# Substitutions in a minibinder against an acyl carrier protein

The target is an acyl carrier protein from Actinomycetes: MKGSNVLEQEFTIDDLKRILLEGAGADEGVDLDGDILDTDFEELGYESLALLETGGRIEREFGVPLDDDVFNDNRTPRALVAAINATLKGLVDAA

The starting design is an 88-residue minibinder: SEEEIIQAIKEEIIKELEENIRKEFLEILRKYPNEATYEKVMKFVRKIRKMIREGMKPGVTLEEFEEVIEKIEEELEELIEEVAEENQ

Computed backbone of the complex, before any changes:
């Protein structure tokens, strides 16, 4: 499939913010439009069950398999976005 | 204070409960990766989160909180059986 750049799919911080709001929502006083990139998800008010829902939504929307420990291995929005994009790039390269 | 100690106990119980439920649901979703199971699990996740928030409200005693935990565990067992039955 050389010469076709069909699947440059990217997962962005804006995608993460949208998905967090659609599923778990945001606790009062948490501003997802603020500087959240390096804040631990638990500090943002997102516990294990909220992150389960968020992960499921990401998997379904982007067609990306997420490891069971993805949120334990990637505790911040910055780390998570990078990890998901690395996985997405792996899928595109293998196609 | 006694109130602060009780709240800390509740938070620890909830943290462990949520992690155990998360592992259970990941296992279910891996075993039955179909849309119906996914929707049922996520509906239940939203229900549990509401029940936990109610149990954490001011004025809820430790006894009342423990009743909420027991109810969640009962409903979790029912969900697991229901999902298994639906995927026979």
């Amino acid at each position: 499939m050389k010469g076709s750049n069909v699947l440059e799919q990217e997962f962005t911080i804006d995608d993460l913010k949208r998905i967090l709001l659609e599923g778990a929502g945001a606790d009062e006083g948490v501003d997802l439009d603020g500087d959240i990139l390096d804040t631990d998800f638990e500090e943002l008010g997102y516990e294990s069950l909220a992150l389960l829902e968020t992960g499921g939504r990401i998997e379904r929307e982007f067609g990306v398999p997420l490891d069971d420990d993805v949120f334990n291995d990637n505790r911040t929005p910055r780390a998570l976005v990078a990890a998901i994009n690395a996985t997405l790039k792996g899928l595109v390269d293998a196609a | 204070s006694e109130e602060e100690i009780i709240q800390a106990i509740k938070e620890e119980i909830i943290k462990e409960l949520e992690e155990n439920i998360r592992k259970e649901f990941l296992e279910i979703l891996r075993k039955y990766p179909n849309e119906a199971t996914y929707e049922k699990v996520m509906k239940f996740v939203r229900k549990i989160r509401k029940m936990i928030r109610e149990g954490m409200k001011p004025g809820v005693t430790l006894e009342e909180f423990e009743e909420v935990i027991e109810k969640i565990e009962e409903e979790l067992e029912e969900l697991i059986e229901e999902v298994a039955e639906e995927n026979q």

The site is a mostly helical surface where two target leucines, Leu49 and Leu52, lie among charged residues. The binder covers them with Ile21, Phe25 and Leu26 from its first helix and Met42 and Val45 from its second. Around this patch, binder Arg30, Arg46 and Arg49 form salt bridges with target Asp68, Glu53 and Glu47, respectively, while binder Glu35 pairs with target Arg60.

All structures and binding changes here come from computational prediction, with nothing measured. Each candidate carries substitutions in the binder and is compared with the parent sequence, meaning the best design up to that point.

## 1. Histidine in place of Glu19

This substitution is predicted to leave affinity about the same. Glu19, on the first helix, only grazes target Ser48, and histidine makes no lasting contact, which suggests that the position contributes little. Binder Arg53 comes to rest against target Glu28, without evident benefit. The parent sequence keeps Glu19.

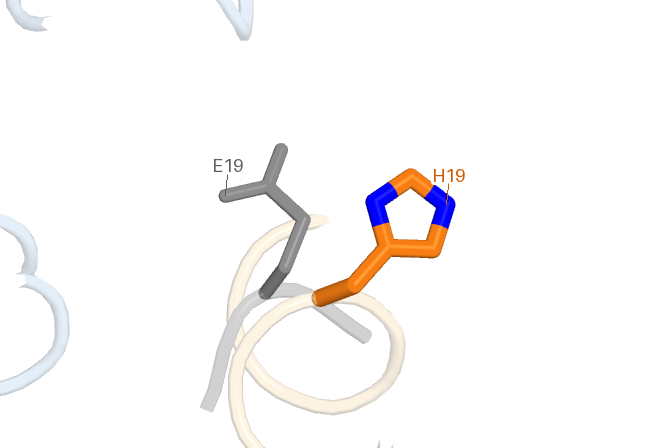
Histidine (orange) in place of Glu19 (gray), with the old binder laid onto the new pose and no target residue (blue in other close-ups) near enough to draw. In every panel, a dashed line is a polar contact in that particular model; the discussion ignores those that don't recur across predictions.

## 2. Tyrosine in place of Arg22

The modeled complex suggests that tyrosine here tightens binding. From the first helix, both side chains lie against target Ser48 and Leu52 and hydrogen-bond to the backbone of target Asp68, so the contacts alone do not explain the gain. A rigid aromatic ring may cover the leucine better than a flexible, charged chain does. Tyr22 joins the parent sequence.

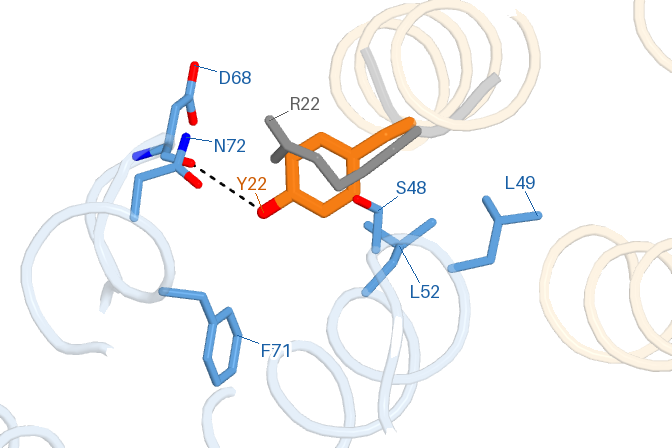
Tyrosine in place of Arg22, with target Ser48, Leu49, Leu52, Asp68 and Phe71.

## 3. Glutamate in place of Arg49

The predicted effect of this substitution is to reduce binding sharply. In the parent sequence, Arg49 reaches from the second helix to form salt bridges with target Glu28 and Glu47, hydrogen-bond to the backbone of target Ala24, and lean on target Leu49 and Ala50. With glutamate, the binder cannot be placed reliably, so there are no new contacts to read. Repulsion from the target's acidic residues is a likely cause.

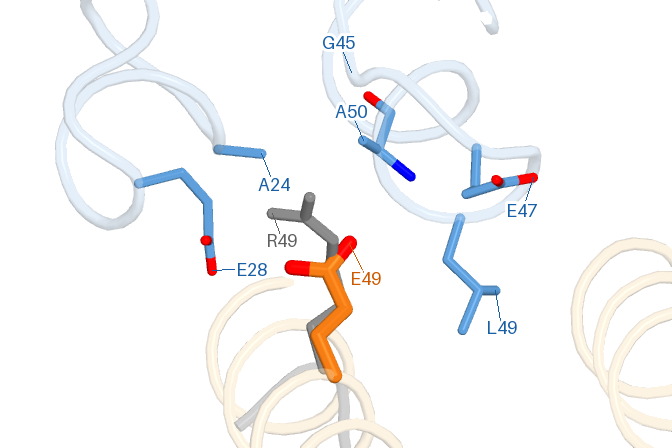
Glutamate in place of Arg49, with target Ala24, Glu28, Glu47 and Leu49.

## 4. Arginine in place of Phe25, methionine in place of Arg49

If these substitutions were made, binding would probably be severely compromised. Binder Phe25 normally covers target Leu52, and arginine brings a charge to that nonpolar spot. Methionine keeps much of the length of Arg49 but cannot form its salt bridges. No dependable complex emerges, and either change could be responsible.

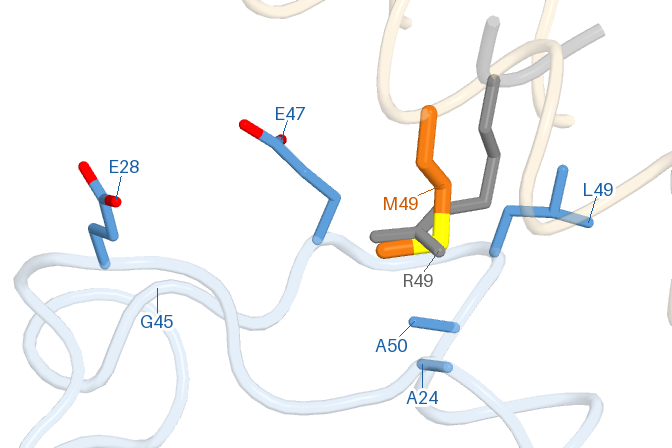
Methionine in place of Arg49, with target Ala24, Glu28, Glu47 and Leu49.

## 5. Valine in place of Ile48, asparagine in place of Arg49

This pair greatly lowers predicted affinity. Binder Ile48 only brushes target Leu49, whereas Arg49 has several partners that a short, neutral asparagine would struggle to reach. That makes position 49 the likelier cause, although the two changes are not separated and the new arrangement is uncertain.

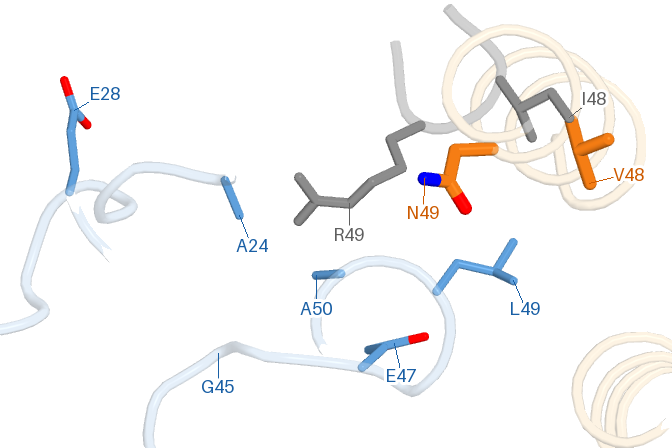
Valine and asparagine in place of Ile48 and Arg49, with target Glu28, Glu47 and Leu49.

## 6. Threonine in place of Arg53

Modeling suggests that threonine here loosens binding. Binder Arg53 sits one helical turn beyond Arg49 and also forms a salt bridge with target Glu28. Threonine has neither the charge nor the reach for this, which plausibly explains why the binder no longer settles into a clear position.

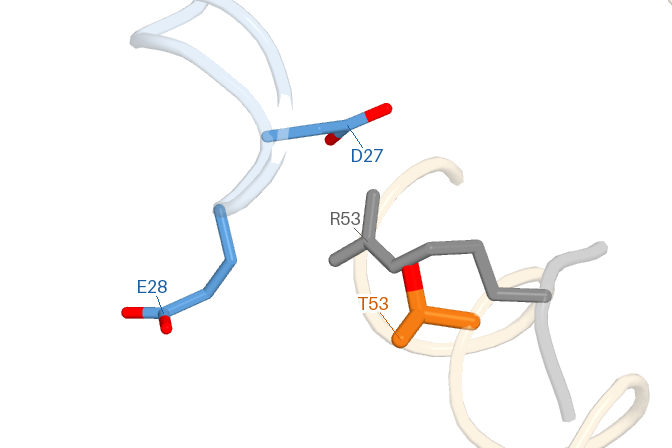
Threonine in place of Arg53, with target Asp27 and Glu28.

## 7. Glutamate in place of Tyr38, histidine in place of Met42

What this pair does to computed binding is weaken it greatly. On the binder's second helix, Tyr38 lies over target Gly56 and Arg60 and hydrogen-bonds to the backbone of target Arg57, while Met42 touches target Leu52 and Glu53. The candidate yields no trustworthy structure. Glutamate could in principle pair with target Arg60, but the two polar replacements probably give up too much packing.

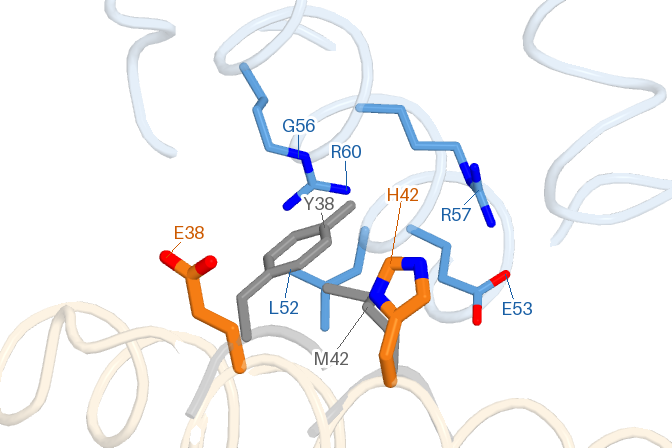
Glutamate and histidine in place of Tyr38 and Met42, with target Leu52, Glu53, Gly56 and Arg60.

## 8. Leucine in place of Arg30, lysine in place of Arg53

With these substitutions, binding would be expected to fall steeply. Binder Arg30 holds target Asp68 by a salt bridge and the backbone of target Leu66 by a hydrogen bond, and a leucine side chain can do neither. Lysine retains the charge that Arg53 offers target Glu28, so leucine seems the more disruptive change. Without a reliable structure or separate tests, that remains an inference.

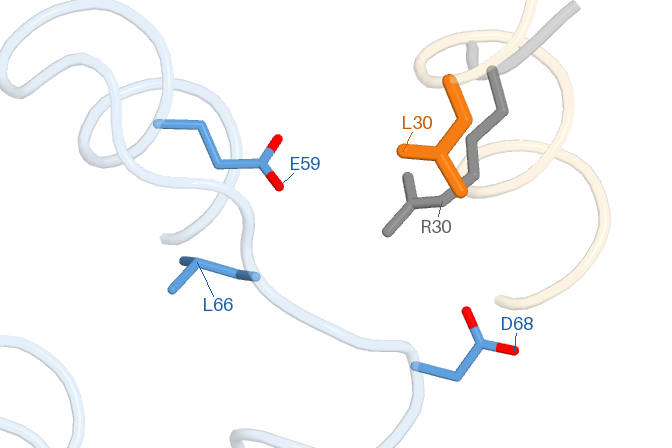
Leucine in place of Arg30, with target Glu59, Leu66 and Asp68.

## 9. Asparagine in place of Ile48

This substitution severely compromises predicted affinity. The slight contact between binder Ile48 and target Leu49 does not account for so large a loss, and the new complex is too uncertain to inspect. Asparagine is polar and a poor helix former, so it may disturb the binder's own packing beside Arg49.

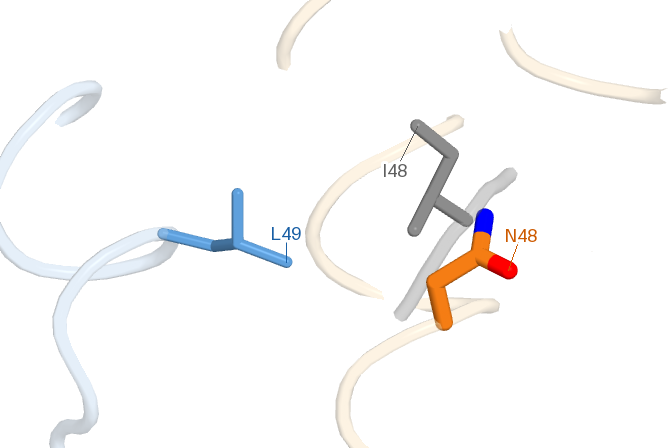
Asparagine in place of Ile48, with target Leu49.

## 10. Glutamate in place of Tyr22, phenylalanine in place of Leu26

The prediction is that this pair loosens binding. Binder Tyr22 and Leu26 both contact target Leu52 and Asp68, and their replacements cannot be positioned with confidence. Glutamate may be repelled by the aspartate, and phenylalanine may crowd a space that suits leucine.

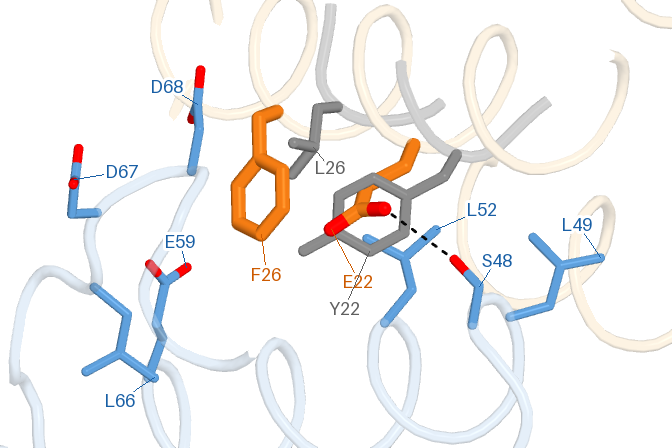
Glutamate and phenylalanine in place of Tyr22 and Leu26, with target Ser48, Leu52 and Asp68.

## 11. Phenylalanine in place of Tyr22, glycine in place of Arg53

The computed effect of this pair is a large drop in binding. Phenylalanine lacks the hydroxyl that tyrosine can offer the backbone of target Asp68. Glycine removes a salt bridge to target Glu28 and tends to destabilize helices. Both may contribute, and no credible complex is available to distinguish them. The parent sequence still differs from the start only by Tyr22.

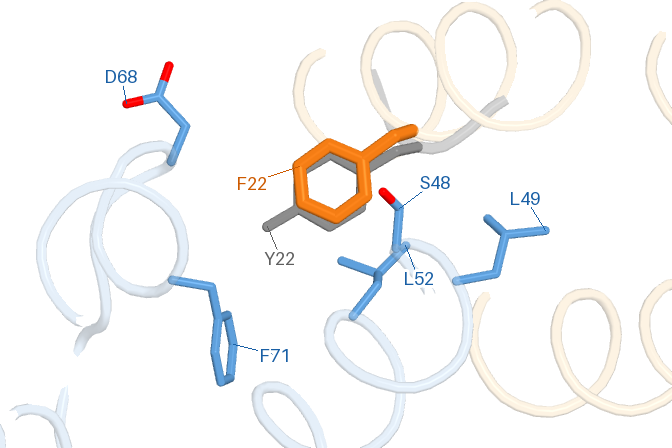
Phenylalanine in place of Tyr22, with target Ser48, Leu52 and Asp68.

## 12. Glutamine in place of Glu18, leucine in place of Ile21

If both substitutions were made, binding would be expected to improve. Glu18, on the binder's first helix, holds a negative charge close to target Glu47. Glutamine keeps the packing against target Glu47 and Leu49 without that repulsion. Leu21 touches target Leu49 as isoleucine does, and binder Phe25 now reaches it too. Charge relief and a better nonpolar fit are both plausible reasons, and both substitutions are carried forward.

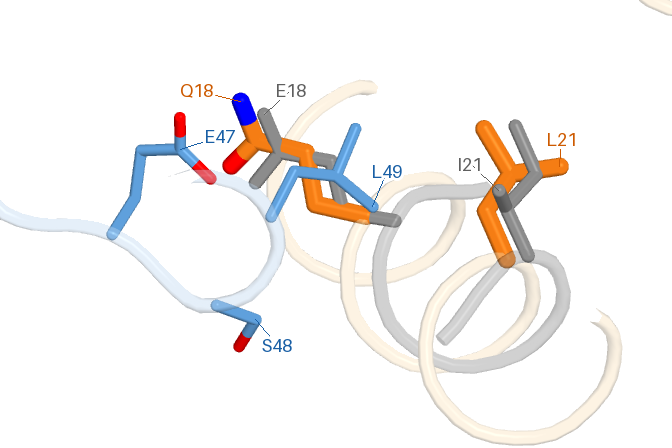
Glutamine and leucine in place of Glu18 and Ile21, with target Glu47, Ser48 and Leu49.

## 13. Serine in place of Ile14, valine in place of Ile48

This pair boosts predicted affinity. Binder Ile14 has no stable target contact, while serine just reaches target Glu47. Valine, though smaller than isoleucine, sits more firmly against target Leu49, suggesting a small shift of the interface. Binder Gln18 gains hydrogen bonds to target Glu47 and the backbone of target Leu49, binder Arg49 trades its salt bridge with target Glu47 for one with target Glu53, and binder Met42 leaves target Leu52.

Neither substitution can take sole credit, and both enter the parent sequence. Valine's presence here does strengthen the suspicion that asparagine causes the loss in candidate 5.

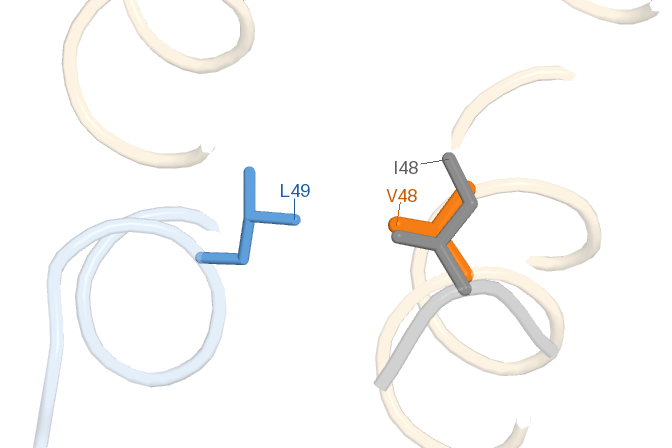
Valine in place of Ile48, with target Leu49.

## 14. Asparagine in place of Tyr38, phenylalanine in place of Met42

The modeled complex suggests that this pair loosens binding greatly. Binder Tyr38 rests on target Arg60, which asparagine scarcely reaches. Phenylalanine keeps methionine's contact with target Glu53 and adds target Gly56. Elsewhere, binder Arg49 regains target Glu47 but loses target Glu28, binder Gln18 loses its hydrogen bond to target Glu47, and binder Glu39 loses a salt bridge to target Arg60. Moving bulk along the second helix may unsettle the wider interface.

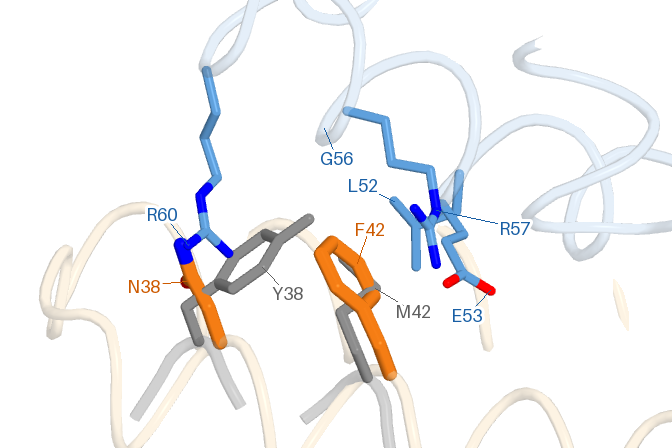
Asparagine and phenylalanine in place of Tyr38 and Met42, with target Glu53, Gly56 and Arg60.

## 15. Methionine in place of Gln18

What methionine does to predicted binding is reduce it. It still lies against target Glu47 and Leu49 but cannot reproduce glutamine's hydrogen bonds to them. Other contacts shift, including a return of binder Met42 to target Leu52, without making up the loss. Being uncharged is apparently not enough at position 18, where a hydrogen-bonding amide seems to suit best.

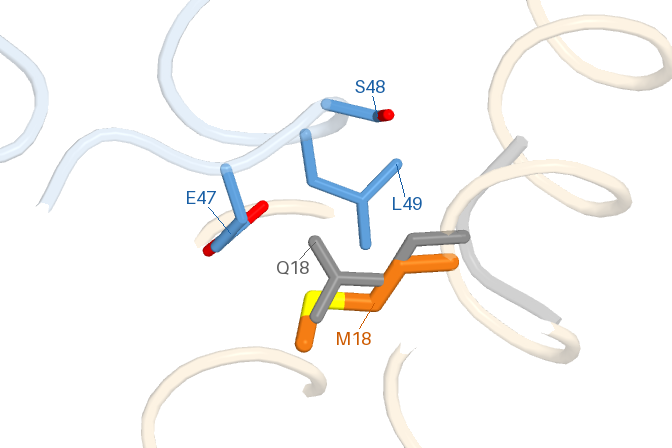
Methionine in place of Gln18, with target Glu47, Ser48 and Leu49.

## 16. Arginine in place of Lys15, glutamine in place of Tyr38

Were these substitutions made, binding would be expected to weaken. Arginine preserves the salt bridge from binder position 15 to target Glu42. Glutamine gives up tyrosine's packing on target Arg60 and only skims target Gly56 and Glu59. Binder Arg30 and Arg53 also lose their links to target Leu66 and Glu28, respectively. The missing ring is the likelier cause, consistent with candidates 7 and 14, although Tyr38 is never replaced alone.

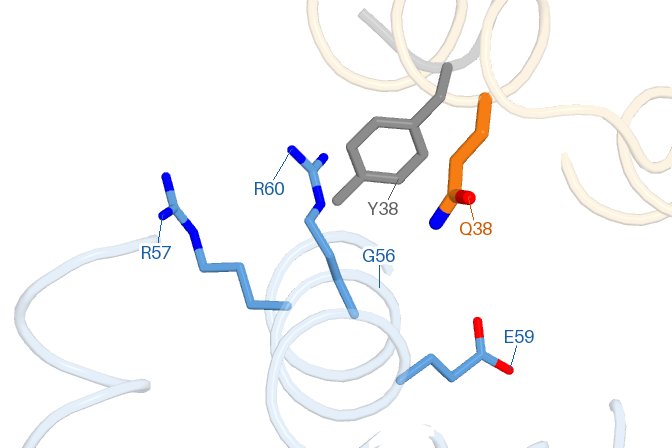
Glutamine in place of Tyr38, with target Gly56, Arg57, Glu59 and Arg60.

## 17. Leucine in place of Arg30, glutamine in place of Arg49

This pair compromises computed affinity. Leucine makes no steady contact where binder Arg30 holds target Leu66 and Asp68. Glutamine stays against target Leu49 but lacks the salt bridges that Arg49 now makes with target Asp27, Glu28 and Glu53. Binder Tyr22 and Leu26 also shift toward target Asp67. Removing positive charge from both sides of this acidic site probably explains the decline.

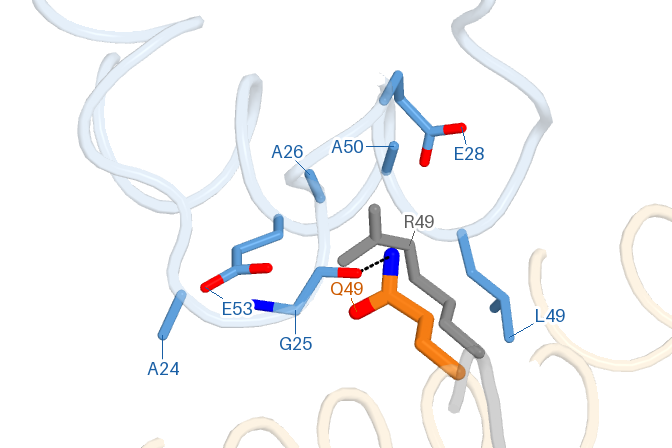
Glutamine in place of Arg49, with target Ala24, Glu28, Leu49 and Glu53.

## 18. Leucine in place of Arg30, tryptophan in place of Arg49

Modeling suggests that this pair loosens binding drastically. The same two arginines and their salt bridges are removed as in candidate 17, but now the binder has no well-defined placement. Since the two candidates differ only at position 49, the extra loss belongs to tryptophan, whose bulky ring probably fits poorly where a slender chain runs past target Ala24, Leu49 and Ala50.

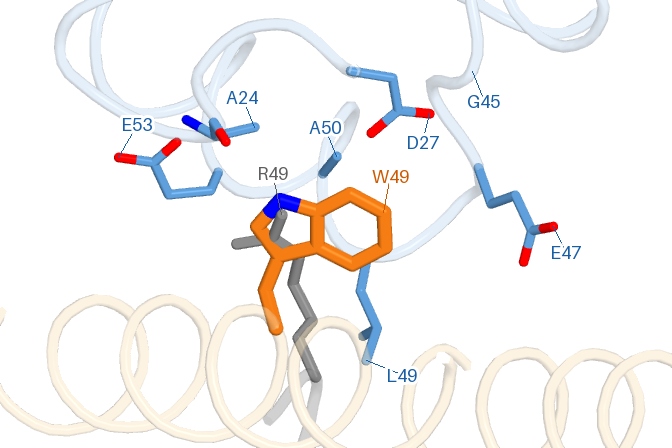
Tryptophan in place of Arg49, with target Ala24, Asp27, Glu47, Leu49 and Glu53.

## What the predictions favor

The best design overall is candidate 13: SEEEIIQAIKEEISKELQENLYKEFLEILRKYPNEATYEKVMKFVRKVRKMIREGMKPGVTLEEFEEVIEKIEEELEELIEEVAEENQ

It carries Ser14, Gln18, Leu21, Tyr22 and Val48. Its interface is modeled with confidence, and its predicted binding is far better than that of the starting design.

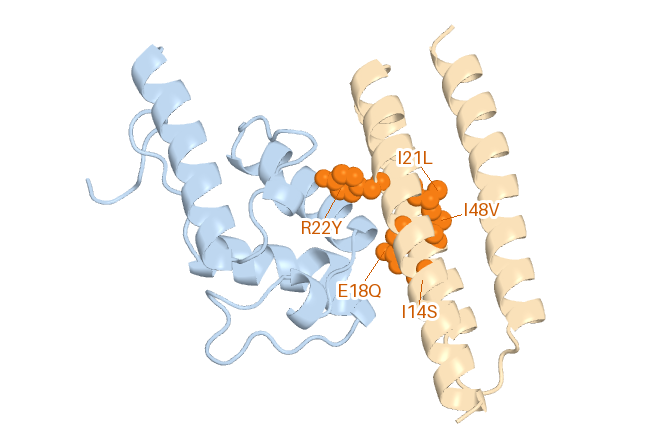
The final complex, with the target pale blue, the binder pale orange and the side chains that differ from the start as orange spheres.

At the center, the predictions favor close nonpolar cover for target Leu49 and Leu52, supplied by binder Leu21, Tyr22, Phe25, Leu26, Val45 and Val48. Side chains that both pack and hydrogen-bond suit the border of this patch, with tyrosine preferred to arginine at binder position 22 and glutamine to methionine at position 18.

Around the center, they favor long, positive side chains facing the target's acids. Binder Arg49 engages target Asp27, Glu28 and Glu53, and every candidate lacking it fares worse. Binder Arg53, Arg30, Arg46 and Lys15 add salt bridges to target Glu28, Asp68, Glu53 and Glu42, respectively. Target Arg60 calls for the opposite charge, from binder Glu35 and Glu39, and apparently for the ring of binder Tyr38.

The clearest things to avoid in the binder are a negative charge or a bulky ring at position 49, a polar residue such as asparagine at 48, and a short, neutral one at 53. On the weaker evidence of paired substitutions, the predictions also discourage placing acids beside target Glu47 or Asp68, putting a charge at binder position 25, and giving up binder Arg30 or Tyr38.